# Designing an antibody Fv against an HxlR family regulator

The target is an HxlR family transcriptional regulator from Paenibacillus.

Target sequence: MTTAKSSNNYIPKTPLTIECNVEKTLEVLGGKWAFLVLRELFDGTQRFGALQRKITNVSPRALTSTLRHLEEHGVLERHVFPTVPVTVEYSLTPKGEDLHQILKEMKLWSAKWT

Starting Fv, with heavy (HC) and light (LC) chains each numbered sequentially: VH: QVQLQESGAEVMKPGASVKISCKATGYPIIQYFMEWVKQRPGHGLEWIGEIDTAEGLTYYNEKFKGKATFTADTSSNTAYMQLSSLTSEDSAVYYCARFSRVSAYWGQGTTLTVSS VL: DIELTQSPATLSVTPGDSVSLSCRASQSVSDYLHWYQQKSHESPRLLIKYADESVSGIPSRFSGSGSGTDFTLSINSVETEDFGMYFCQQRYDDQFTFGGGTKLEIK

Predicted starting complex, target first:
């Protein structure tokens, strides 16, 4: 089973096992804060302070760890601009944008069953 | 091309404070976190903490909270770690480091000796 | 904190031997496990990243394997330049930790 890294919209080949493929997705989404960070970034580029303000009760340490986690998975990019003061922005990659539909379905399920 | 150059060895008395510098060349320090690591014989490597030099946020290993303080000067492209209230337990080699997905760069180490 | 336990503490070998060094995490770190070499009087050098990914400039005789809690660094046909300390590091959680190290020494 092989996947191409060049396109966000291709129909993926059947994975070796369904459990392995889902587990990889859960590694991306599985933290308490990852879903909430992604939700805010679907509204566009955000700064750290804006995310912290919008995500109730997240500590700076938890937010930092979550952003690093998502960046390492290629879901978001951290852009540093050498302005005065320095500007740091976070935005979704094409890989991250593809998660939008998954999170939308999770929200619909939750609205129905909880 | 990327190089982290630390300040020279220090000999200090108990109760004093010391400030170790880490000058980066080959990249602007605002692009990456700067890490600090302690190494003593028999105790291995201990992560002290990190600074997000762009956001100005600092994070410490709980063992070093109150002991270590991180700062950075973006105009000189230099990070700093201050160690306060020195004891013999603080005698060690101290590294600055930059960790990323593709690489790890380490300073040459600063030897700190605290003796009474 | 996630504890990393390296074994053995010391490994005495003859050049040309192939060896395996173990690193075990107290809880899963996924593949966020890195291996470093530290020779006497030098800074650590990254050998393997993310459990099994190669690093530019590192000889191919170094390889890594494992995921979750059990990790192995393998050195195929040890050379005299390979003697020194080897550390694993996890960067899975927000408190980075290192293993206690394995000393690779000449027999």
């Amino acid at each position: 089973m092989t996947t191409a890294k060049s396109s966000n919209n291709y129909i993926p080949k059947t994975p070796l096992t369904i459990e392995c493929n889902v587990e990889k997705t859960l590694e991306v989404l599985g933290g308490k804060w990852a879903f909430l960070v992604l939700r805010e970034l679907f509204d566009g580029t955000q700064r750290f302070g804006a995310l912290q303000r919008k995500i109730t009760n997240v500590s700076p340490r938890a937010l930092t760890s979550t952003l690093r986690h998502l960046e390492e998975h290629g879901v978001l990019e951290r852009h540093v601009f050498p302005t005065v003061p320095v500007t740091v922005e976070y935005s979704l990659t094409p890989k991250g944008e593809d998660l939008h539909q998954i999170l939308k379905e999770m929200k619909l399920w939750s609205a129905k069953w909880t | 091309q990327v190089q982290l150059q630390e300040s020279g060895a220090e000999v200090m008395k108990p109760g004093a404070s010391v400030k170790i510098s880490c000058k980066a060349t080959g990249y602007p320090i605002i692009q990456y976190f700067m890490e600090w690591v302690k190494q003593r014989p028999g105790h291995g490597l201990e992560w002290i903490g990190e600074i997000d030099t762009a956001e100005g946020l600092t994070y410490y290993n709980e063992k070093f909270k109150g002991k270590a303080t991180f700062t950075a000067d973006t105009s000189s492209n230099t990070a700093y770690m201050q160690l306060s209230s020195l004891t013999s337990e603080d005698s060690a080699v101290y590294y600055c480091a930059r960790f990323s997905r593709v690489s790890a760069y380490w300073g040459q180490g600063t030897t700190l000796t605290v003796s009474s | 904190d996630i504890e990393l336990t390296q074994s053995p503490a010391t490994l005495s070998v003859t050049p040309g031997d192939s060896v395996s060094l173990s690193c075990r995490a107290s809880q899963s770190v996924s593949d966020y496990l890195h291996w470093y070499q530290q020779k006497s009087h030098e800074s650590p050098r990254l050998l393997i990243k993310y459990a099994d990914e190669s690093v530019s400039g590192i000889p191919s005789r170094f390889s890594g394997s494992g995921s979750g809690t059990d990790f192995t660094l393998s050195i195929n046909s040890v050379e005299t330049e390979d003697f020194g300390m080897y550390f694993c590091q996890q960067r899975y959680d927000d408190q980075f930790t290192f293993g206690g190290g394995t000393k690779l020494e000449i027999k």

All structures and binding changes described here are computed predictions, not experimental observations.

## Design 1

What do LC D31S/D94F, in CDR-L1 and CDR-L3, do to the starting Fv?

Prediction: The design comes out ahead and becomes the parent, the basis for further swaps. LC Asp94 packs against target Arg61 and forms a salt bridge with it; Phe94 gives up the bridge but keeps the packing. An aromatic ring can lie against an arginine side chain, which may make the trade worthwhile. LC position 31 has no stable contact before or after, and LC Arg91 now sits near the like-charged target Arg68. Neither swap can be credited alone.

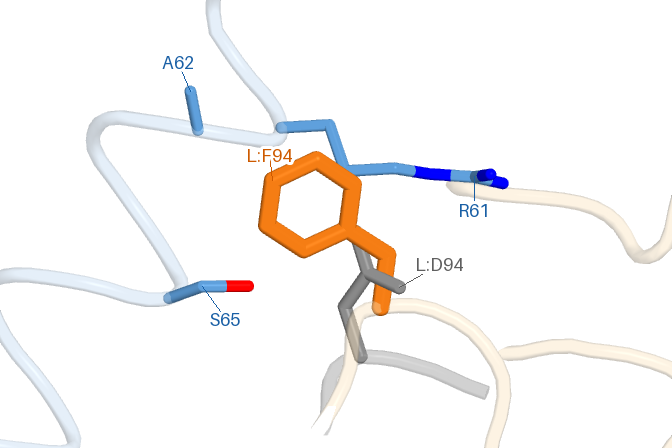
LC D94F beside target Arg61, Ala62 and Ser65, with the old side chain gray, the new one orange and target residues blue. In every panel, a dashed line is a polar contact in that particular model; a bond that most other predictions lack is treated as absent in the text.

## Design 2

How does the parent respond to HC D52Y/Y59T, both in CDR-H2?

Prediction: It is predicted to bind far more weakly, so neither swap is kept. In the parent, HC Asp52 forms a salt bridge with target Arg78. HC Tyr59 lies against target Pro60, Arg61 and Thr64, hydrogen bonding to Thr64 and the Pro60 backbone. The variant cannot be placed reliably, but the lost charge and threonine's shorter reach are both plausible causes.

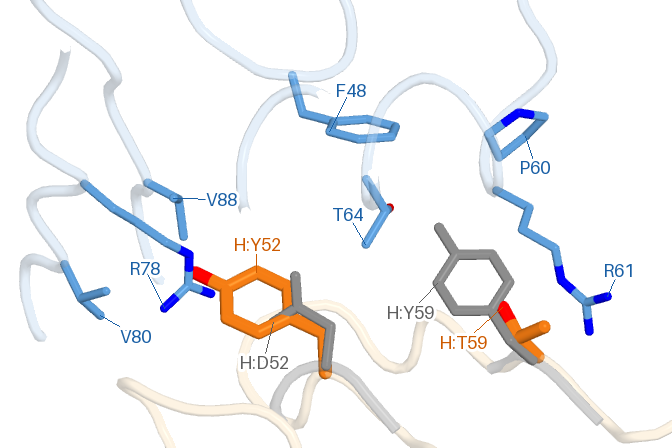
HC D52Y/Y59T laid onto the parent's pose, near target Pro60, Arg61, Thr64 and Arg78.

## Design 3

What follows from HC F33N/D52I, in CDR-H1 and CDR-H2?

Prediction: This pair falls far behind, and the parent stands. HC Phe33 normally rests against target Thr64, a contact that a small, polar asparagine may not reproduce. Isoleucine at HC 52 offers target Arg78 no countercharge. Both explanations are inferences, since no dependable binding geometry emerges.

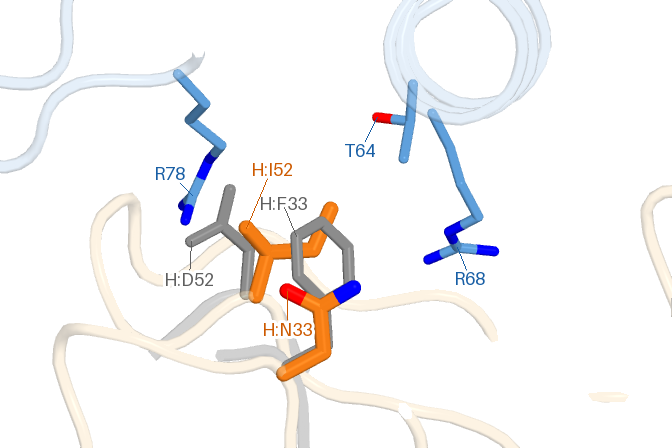
HC F33N/D52I superimposed on the parent's pose, with target Thr64, Arg68 and Arg78.

## Design 4

HC E50G/R101Y replaces charged residues in CDR-H2 and CDR-H3. How does it fare?

Prediction: Much weaker binding is expected, and the swaps are dropped. The parent pairs HC Glu50 with target Arg68 in a salt bridge and sets HC Arg101 against target Glu72. The variant's position is uncertain, but removing both complementary charges probably spoils the match to this helical surface.

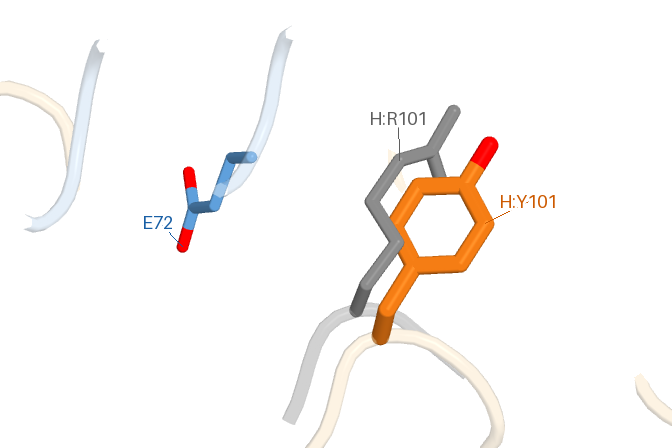
HC R101Y laid onto the parent's pose, beside target Glu72.

## Design 5

What is the effect of HC T53P/E55L in CDR-H2?

Prediction: The design is predicted to bind more tightly and becomes the parent. HC Glu55 packs against target Val88, whereas Leu55 contacts both Val88 and Phe48. Leucine plausibly suits these nonpolar side chains better than a carboxylate, which is costly to strip of water. HC position 53 makes no lasting contact as either residue, though proline could contribute by stiffening the loop.

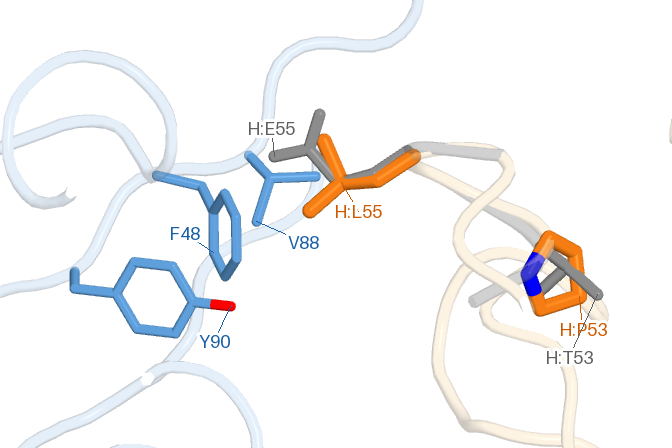
HC T53P/E55L with target Phe48, Val88 and Tyr90.

## Design 6

Where does HC A54Y/LC Y50H, in CDR-H2 and CDR-L2, stand against the parent?

Prediction: It lands far behind and is set aside. HC Ala54 only grazes target Arg78, Val80, Val86 and Val88, so a tyrosine may find too little room among them. LC Tyr50 hydrogen bonds to target Glu72, which the shorter histidine might not reach. The modelled complex is too uncertain to confirm either idea.

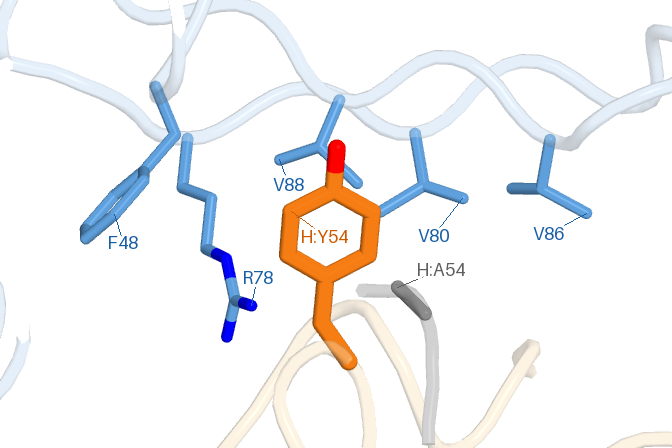
HC A54Y among target Arg78, Val80, Val86 and Val88.

## Design 7

What happens when HC L55E/LC F94D returns these CDR-H2 and CDR-L3 positions to their starting residues?

Prediction: Computed binding is much weaker, so the parent keeps its leucine and phenylalanine. HC Glu55 still packs against target Phe48 and Val88. LC Asp94 regains its salt bridge to target Arg61, and LC Arg91 is no longer close to target Arg68. The contacts alone therefore do not explain the loss. Because LC Ser31 and HC Pro53 are still present, the comparison suggests that at least one of the two hydrophobic residues matters in itself, perhaps because burying an acid is costly.

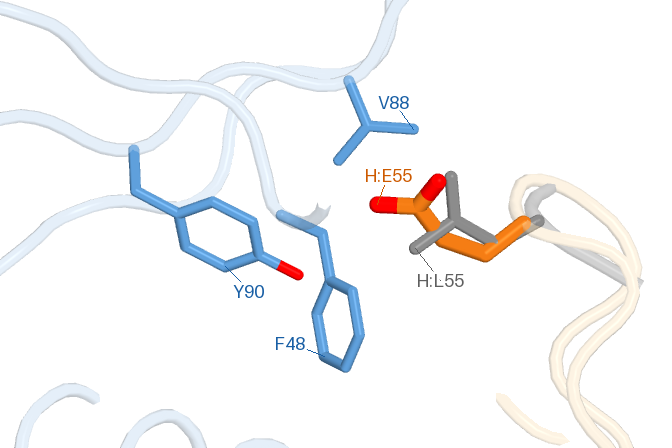
HC L55E next to target Phe48, Val88 and Tyr90.

## Design 8

HC L57I/LC Q95I puts isoleucine into CDR-H2 and CDR-L3. What results?

Prediction: The design comes out far behind, leaving the parent unchanged. HC Leu57 sits against target Phe48, while LC Gln95 only brushes target Arg61. Isoleucine branches closer to the backbone than either residue and could disturb packing or loop shape. With no trustworthy structure for the variant, the cause remains open.

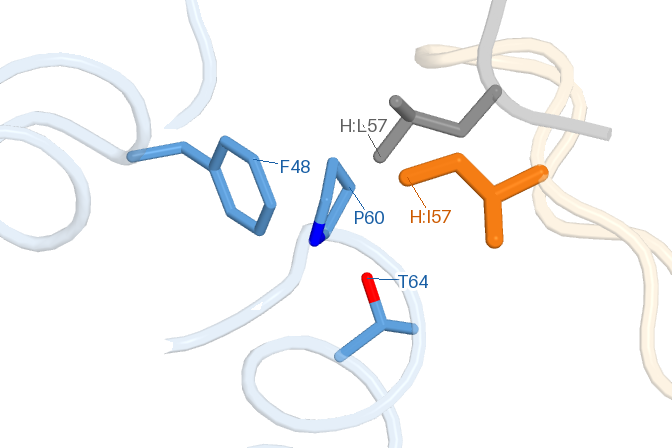
HC L57I with target Phe48, Pro60 and Thr64.

## Design 9

How do LC Y32E/Y50N, in CDR-L1 and CDR-L2, affect the Fv?

Prediction: It is predicted to bind more weakly, and the pair is not retained. LC Tyr32 packs against target His69 and hydrogen bonds to His69 and His73; Glu32 instead brings a negative charge near target Glu72. LC Asn50 loses the bond that Tyr50 makes to that same glutamate. Repulsion, the missing bond or both may outweigh the changes elsewhere: LC Ser30 now meets target Glu27, LC Phe96 meets target Arg68, and LC Arg91 no longer lies near that arginine.

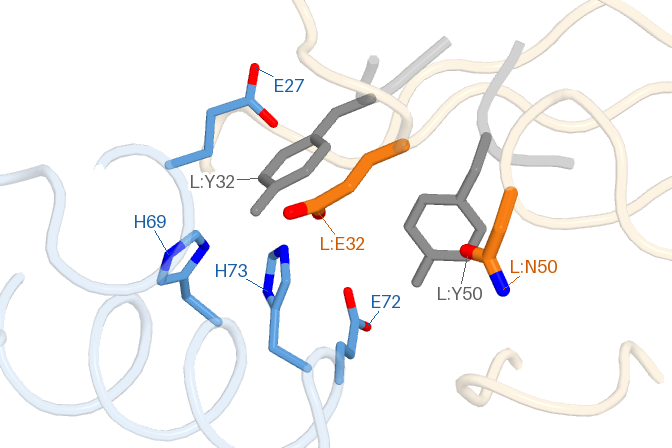
LC Y32E/Y50N near target Glu27, His69, Glu72 and His73.

## Design 10

What comes of HC D52Y/LC F94W, which enlarges side chains in CDR-H2 and CDR-L3?

Prediction: The parent stays far ahead and is kept. The variant has no well-defined placement. Tryptophan at LC 94 might fit target Arg61 less well than phenylalanine, but it cannot be judged separately. As in designs 2 and 3, HC Asp52 is gone, and losing its salt bridge to target Arg78 could be explanation enough.

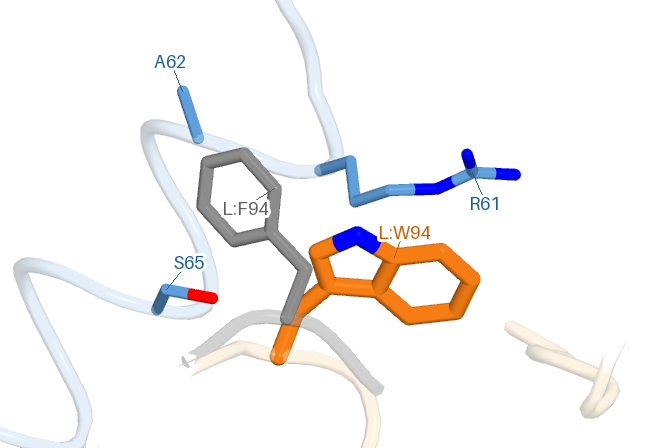
LC F94W beside target Arg61, Ala62 and Ser65.

## Design 11

How does HC F33V/LC S31Y, in CDR-H1 and CDR-L1, compare with the parent?

Prediction: Modelled binding is far weaker, and both swaps are discarded. HC Val33 loses the phenylalanine's packing against target Thr64 and only skims target Arg68. LC Tyr31 makes glancing contact with target Glu27 and His73, where serine has no stable contact.

The Fv also shifts. HC Gln31 and Tyr59 gain hydrogen bonds to the target backbone at Val80 and Arg61, respectively, but HC Tyr59 stops packing against target Pro60 and LC Tyr32 loses its bond to target His69. The ring at HC 33 may help seat the Fv, although the added LC bulk could also move it.

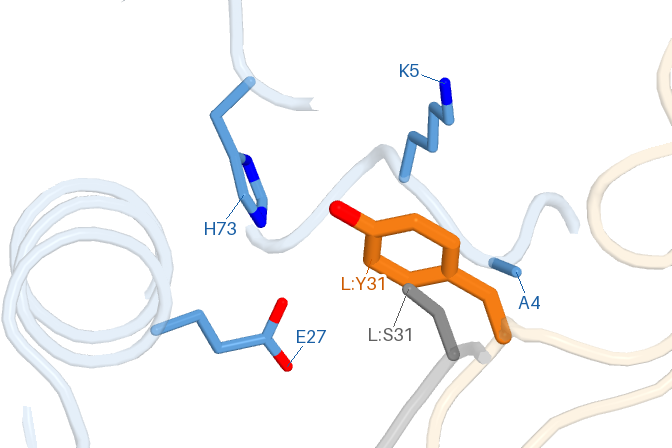
LC S31Y with target Ala4, Lys5, Glu27 and His73.

## Design 12

What does HC I30E/LC S30N do in CDR-H1 and CDR-L1?

Prediction: It puts the design far behind, so the parent carries on. HC Ile30 lies against target Val80, Pro82 and Val86, a nonpolar patch of strand and loop that is probably a poor home for glutamate. LC Ser30 has only a marginal contact with target Glu27. The HC swap is thus the likelier cause, though the variant cannot be positioned with confidence.

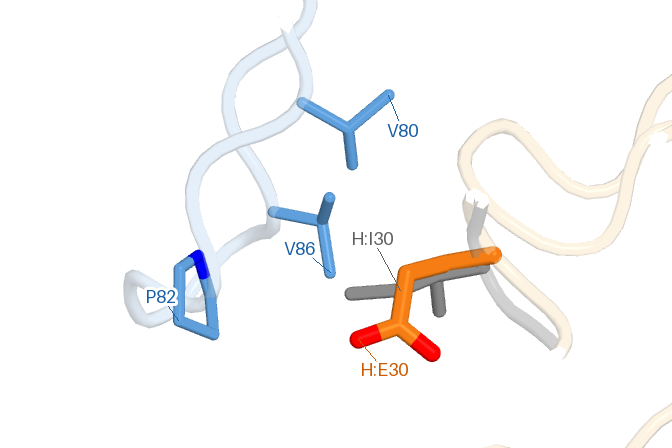
HC I30E overlaid on the parent's pose, with target Val80, Pro82 and Val86.

## Design 13

What is the outcome of HC V102E/LC Y32S, in CDR-H3 and CDR-L1?

Prediction: Tighter binding is predicted, and this design becomes the parent. LC Ser32 gives up the tyrosine's contacts with target His69 and His73, and HC position 102 has no persistent target contact as valine or glutamate. The contacts do not account for the gain. They do suggest that LC Tyr32 is dispensable, so design 9 more likely suffers from its added acid or its loss of LC Tyr50.

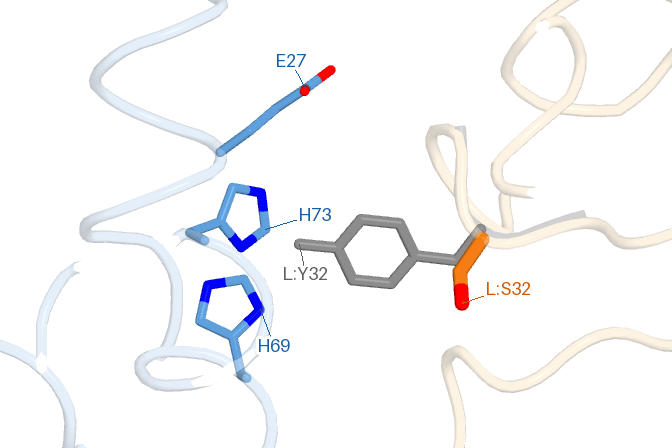
LC Y32S near target Glu27, His69 and His73.

## Design 14

How does the Fv fare with HC Q31W/LC E53S, in CDR-H1 and CDR-L2?

Prediction: It comes out far behind the parent, which stays in place. HC Trp31 preserves the hydrogen bond from its own backbone to target Arg78 and adds packing against target Val80. LC position 53 does not steadily engage the target in either form. Nothing in these contacts explains the drop; extra packing does not guarantee a better prediction.

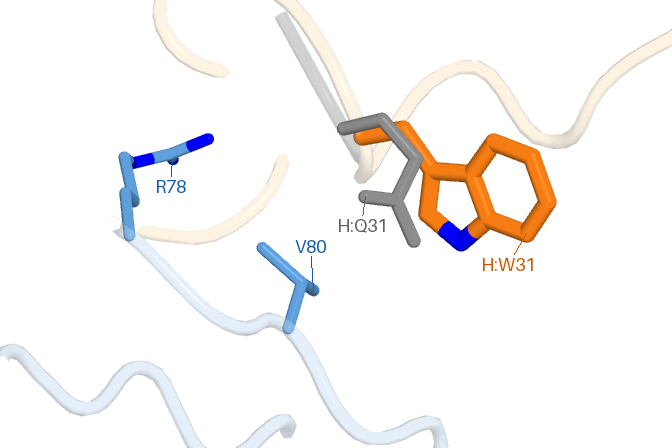
HC Q31W beside target Arg78 and Val80.

## Design 15

What changes with HC I30Y/Y59H, in CDR-H1 and CDR-H2?

Prediction: The design is expected to bind more weakly and is not adopted. HC Tyr30 covers target Val80, Pro82 and Val86, as isoleucine does. HC His59 still touches target Arg61 and Thr64, but loses the packing against Pro60 and the hydrogen bonds to Pro60 and Thr64. Those losses seem the likelier cause, despite a new bond from the backbone of HC Tyr60 to target Arg61.

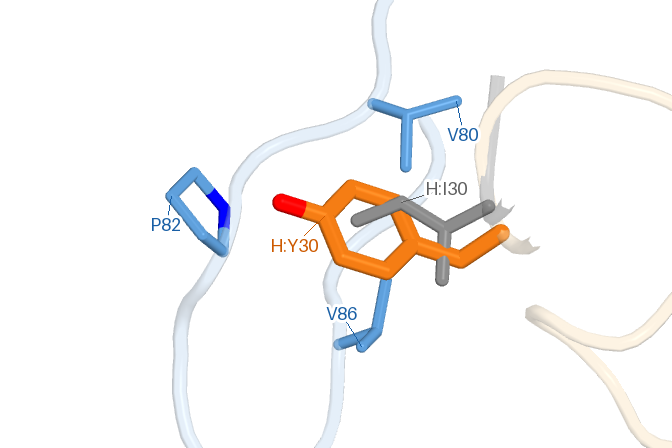
HC I30Y with target Val80, Pro82 and Val86.

## Design 16

HC D52S/LC D52N replaces an aspartate in both CDR-H2 and CDR-L2. What follows?

Prediction: Predicted binding weakens greatly, and the parent is retained. LC Asp52 has no regular target partner, whereas HC Asp52 pairs with target Arg78. The variant yields no reliable complex. Still, designs with tyrosine, isoleucine or serine at HC 52 all fall far behind, which points to the missing charge more than to size, although each carries a second swap.

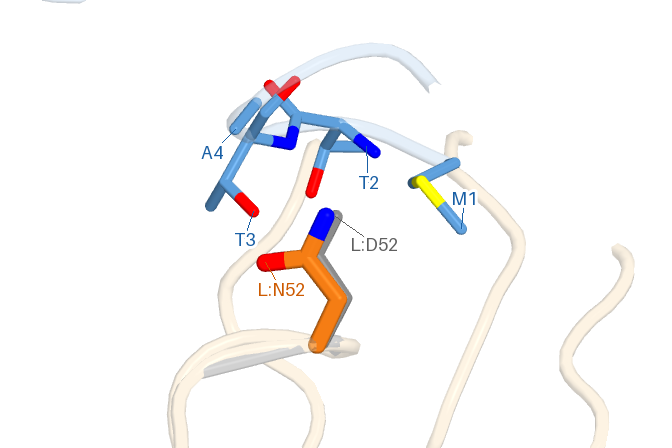
LC D52N laid onto the parent's pose, with target Met1, Thr2, Thr3 and Ala4.

## What this target wants from a binder

Design 13 is the best overall and is predicted to bind far more tightly than the starting Fv, with a confidently modelled interface. It carries HC T53P/E55L/V102E and LC D31S/Y32S/D94F.

Final sequence: VH: QVQLQESGAEVMKPGASVKISCKATGYPIIQYFMEWVKQRPGHGLEWIGEIDPALGLTYYNEKFKGKATFTADTSSNTAYMQLSSLTSEDSAVYYCARFSRESAYWGQGTTLTVSS VL: DIELTQSPATLSVTPGDSVSLSCRASQSVSSSLHWYQQKSHESPRLLIKYADESVSGIPSRFSGSGSGTDFTLSINSVETEDFGMYFCQQRYDFQFTFGGGTKLEIK

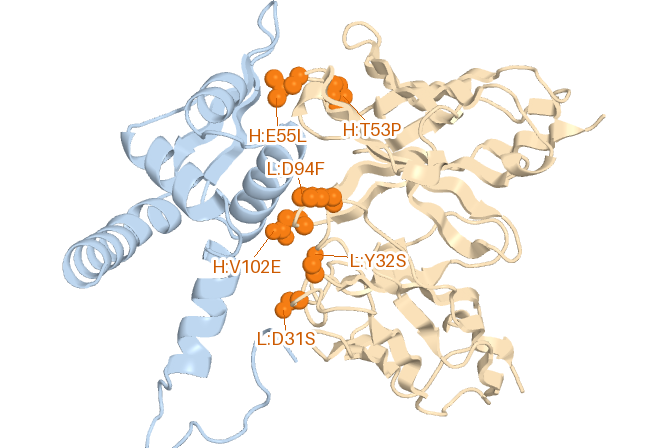
The final complex, with the target pale blue, the binder pale orange and side chains that differ from the start as orange spheres.

The predictions favor hydrophobic side chains on the target's nonpolar patches: HC Ile30 against target Val80, Pro82 and Val86, HC Leu55 against Phe48 and Val88, and HC Leu57 against Phe48. Along the helical surface they favor aromatic rings, with HC Phe33 on target Thr64, HC Tyr59 bonding to Thr64 and the Pro60 backbone, and LC Phe94 on Arg61 and Ser65.

They also favor keeping the acids HC Asp52 and Glu50 opposite target Arg78 and Arg68, respectively, and the hydrogen bond donors HC Arg101 and LC Tyr50 at target Glu72.

Designs come out behind when they remove those salt bridges, put acids at HC 30, HC 55, LC 32 or LC 94, shrink HC 33 or 59, enlarge HC 31 or 54, or alter the branching at HC 57. Because every swap is made alongside another, these preferences for single positions remain inferences.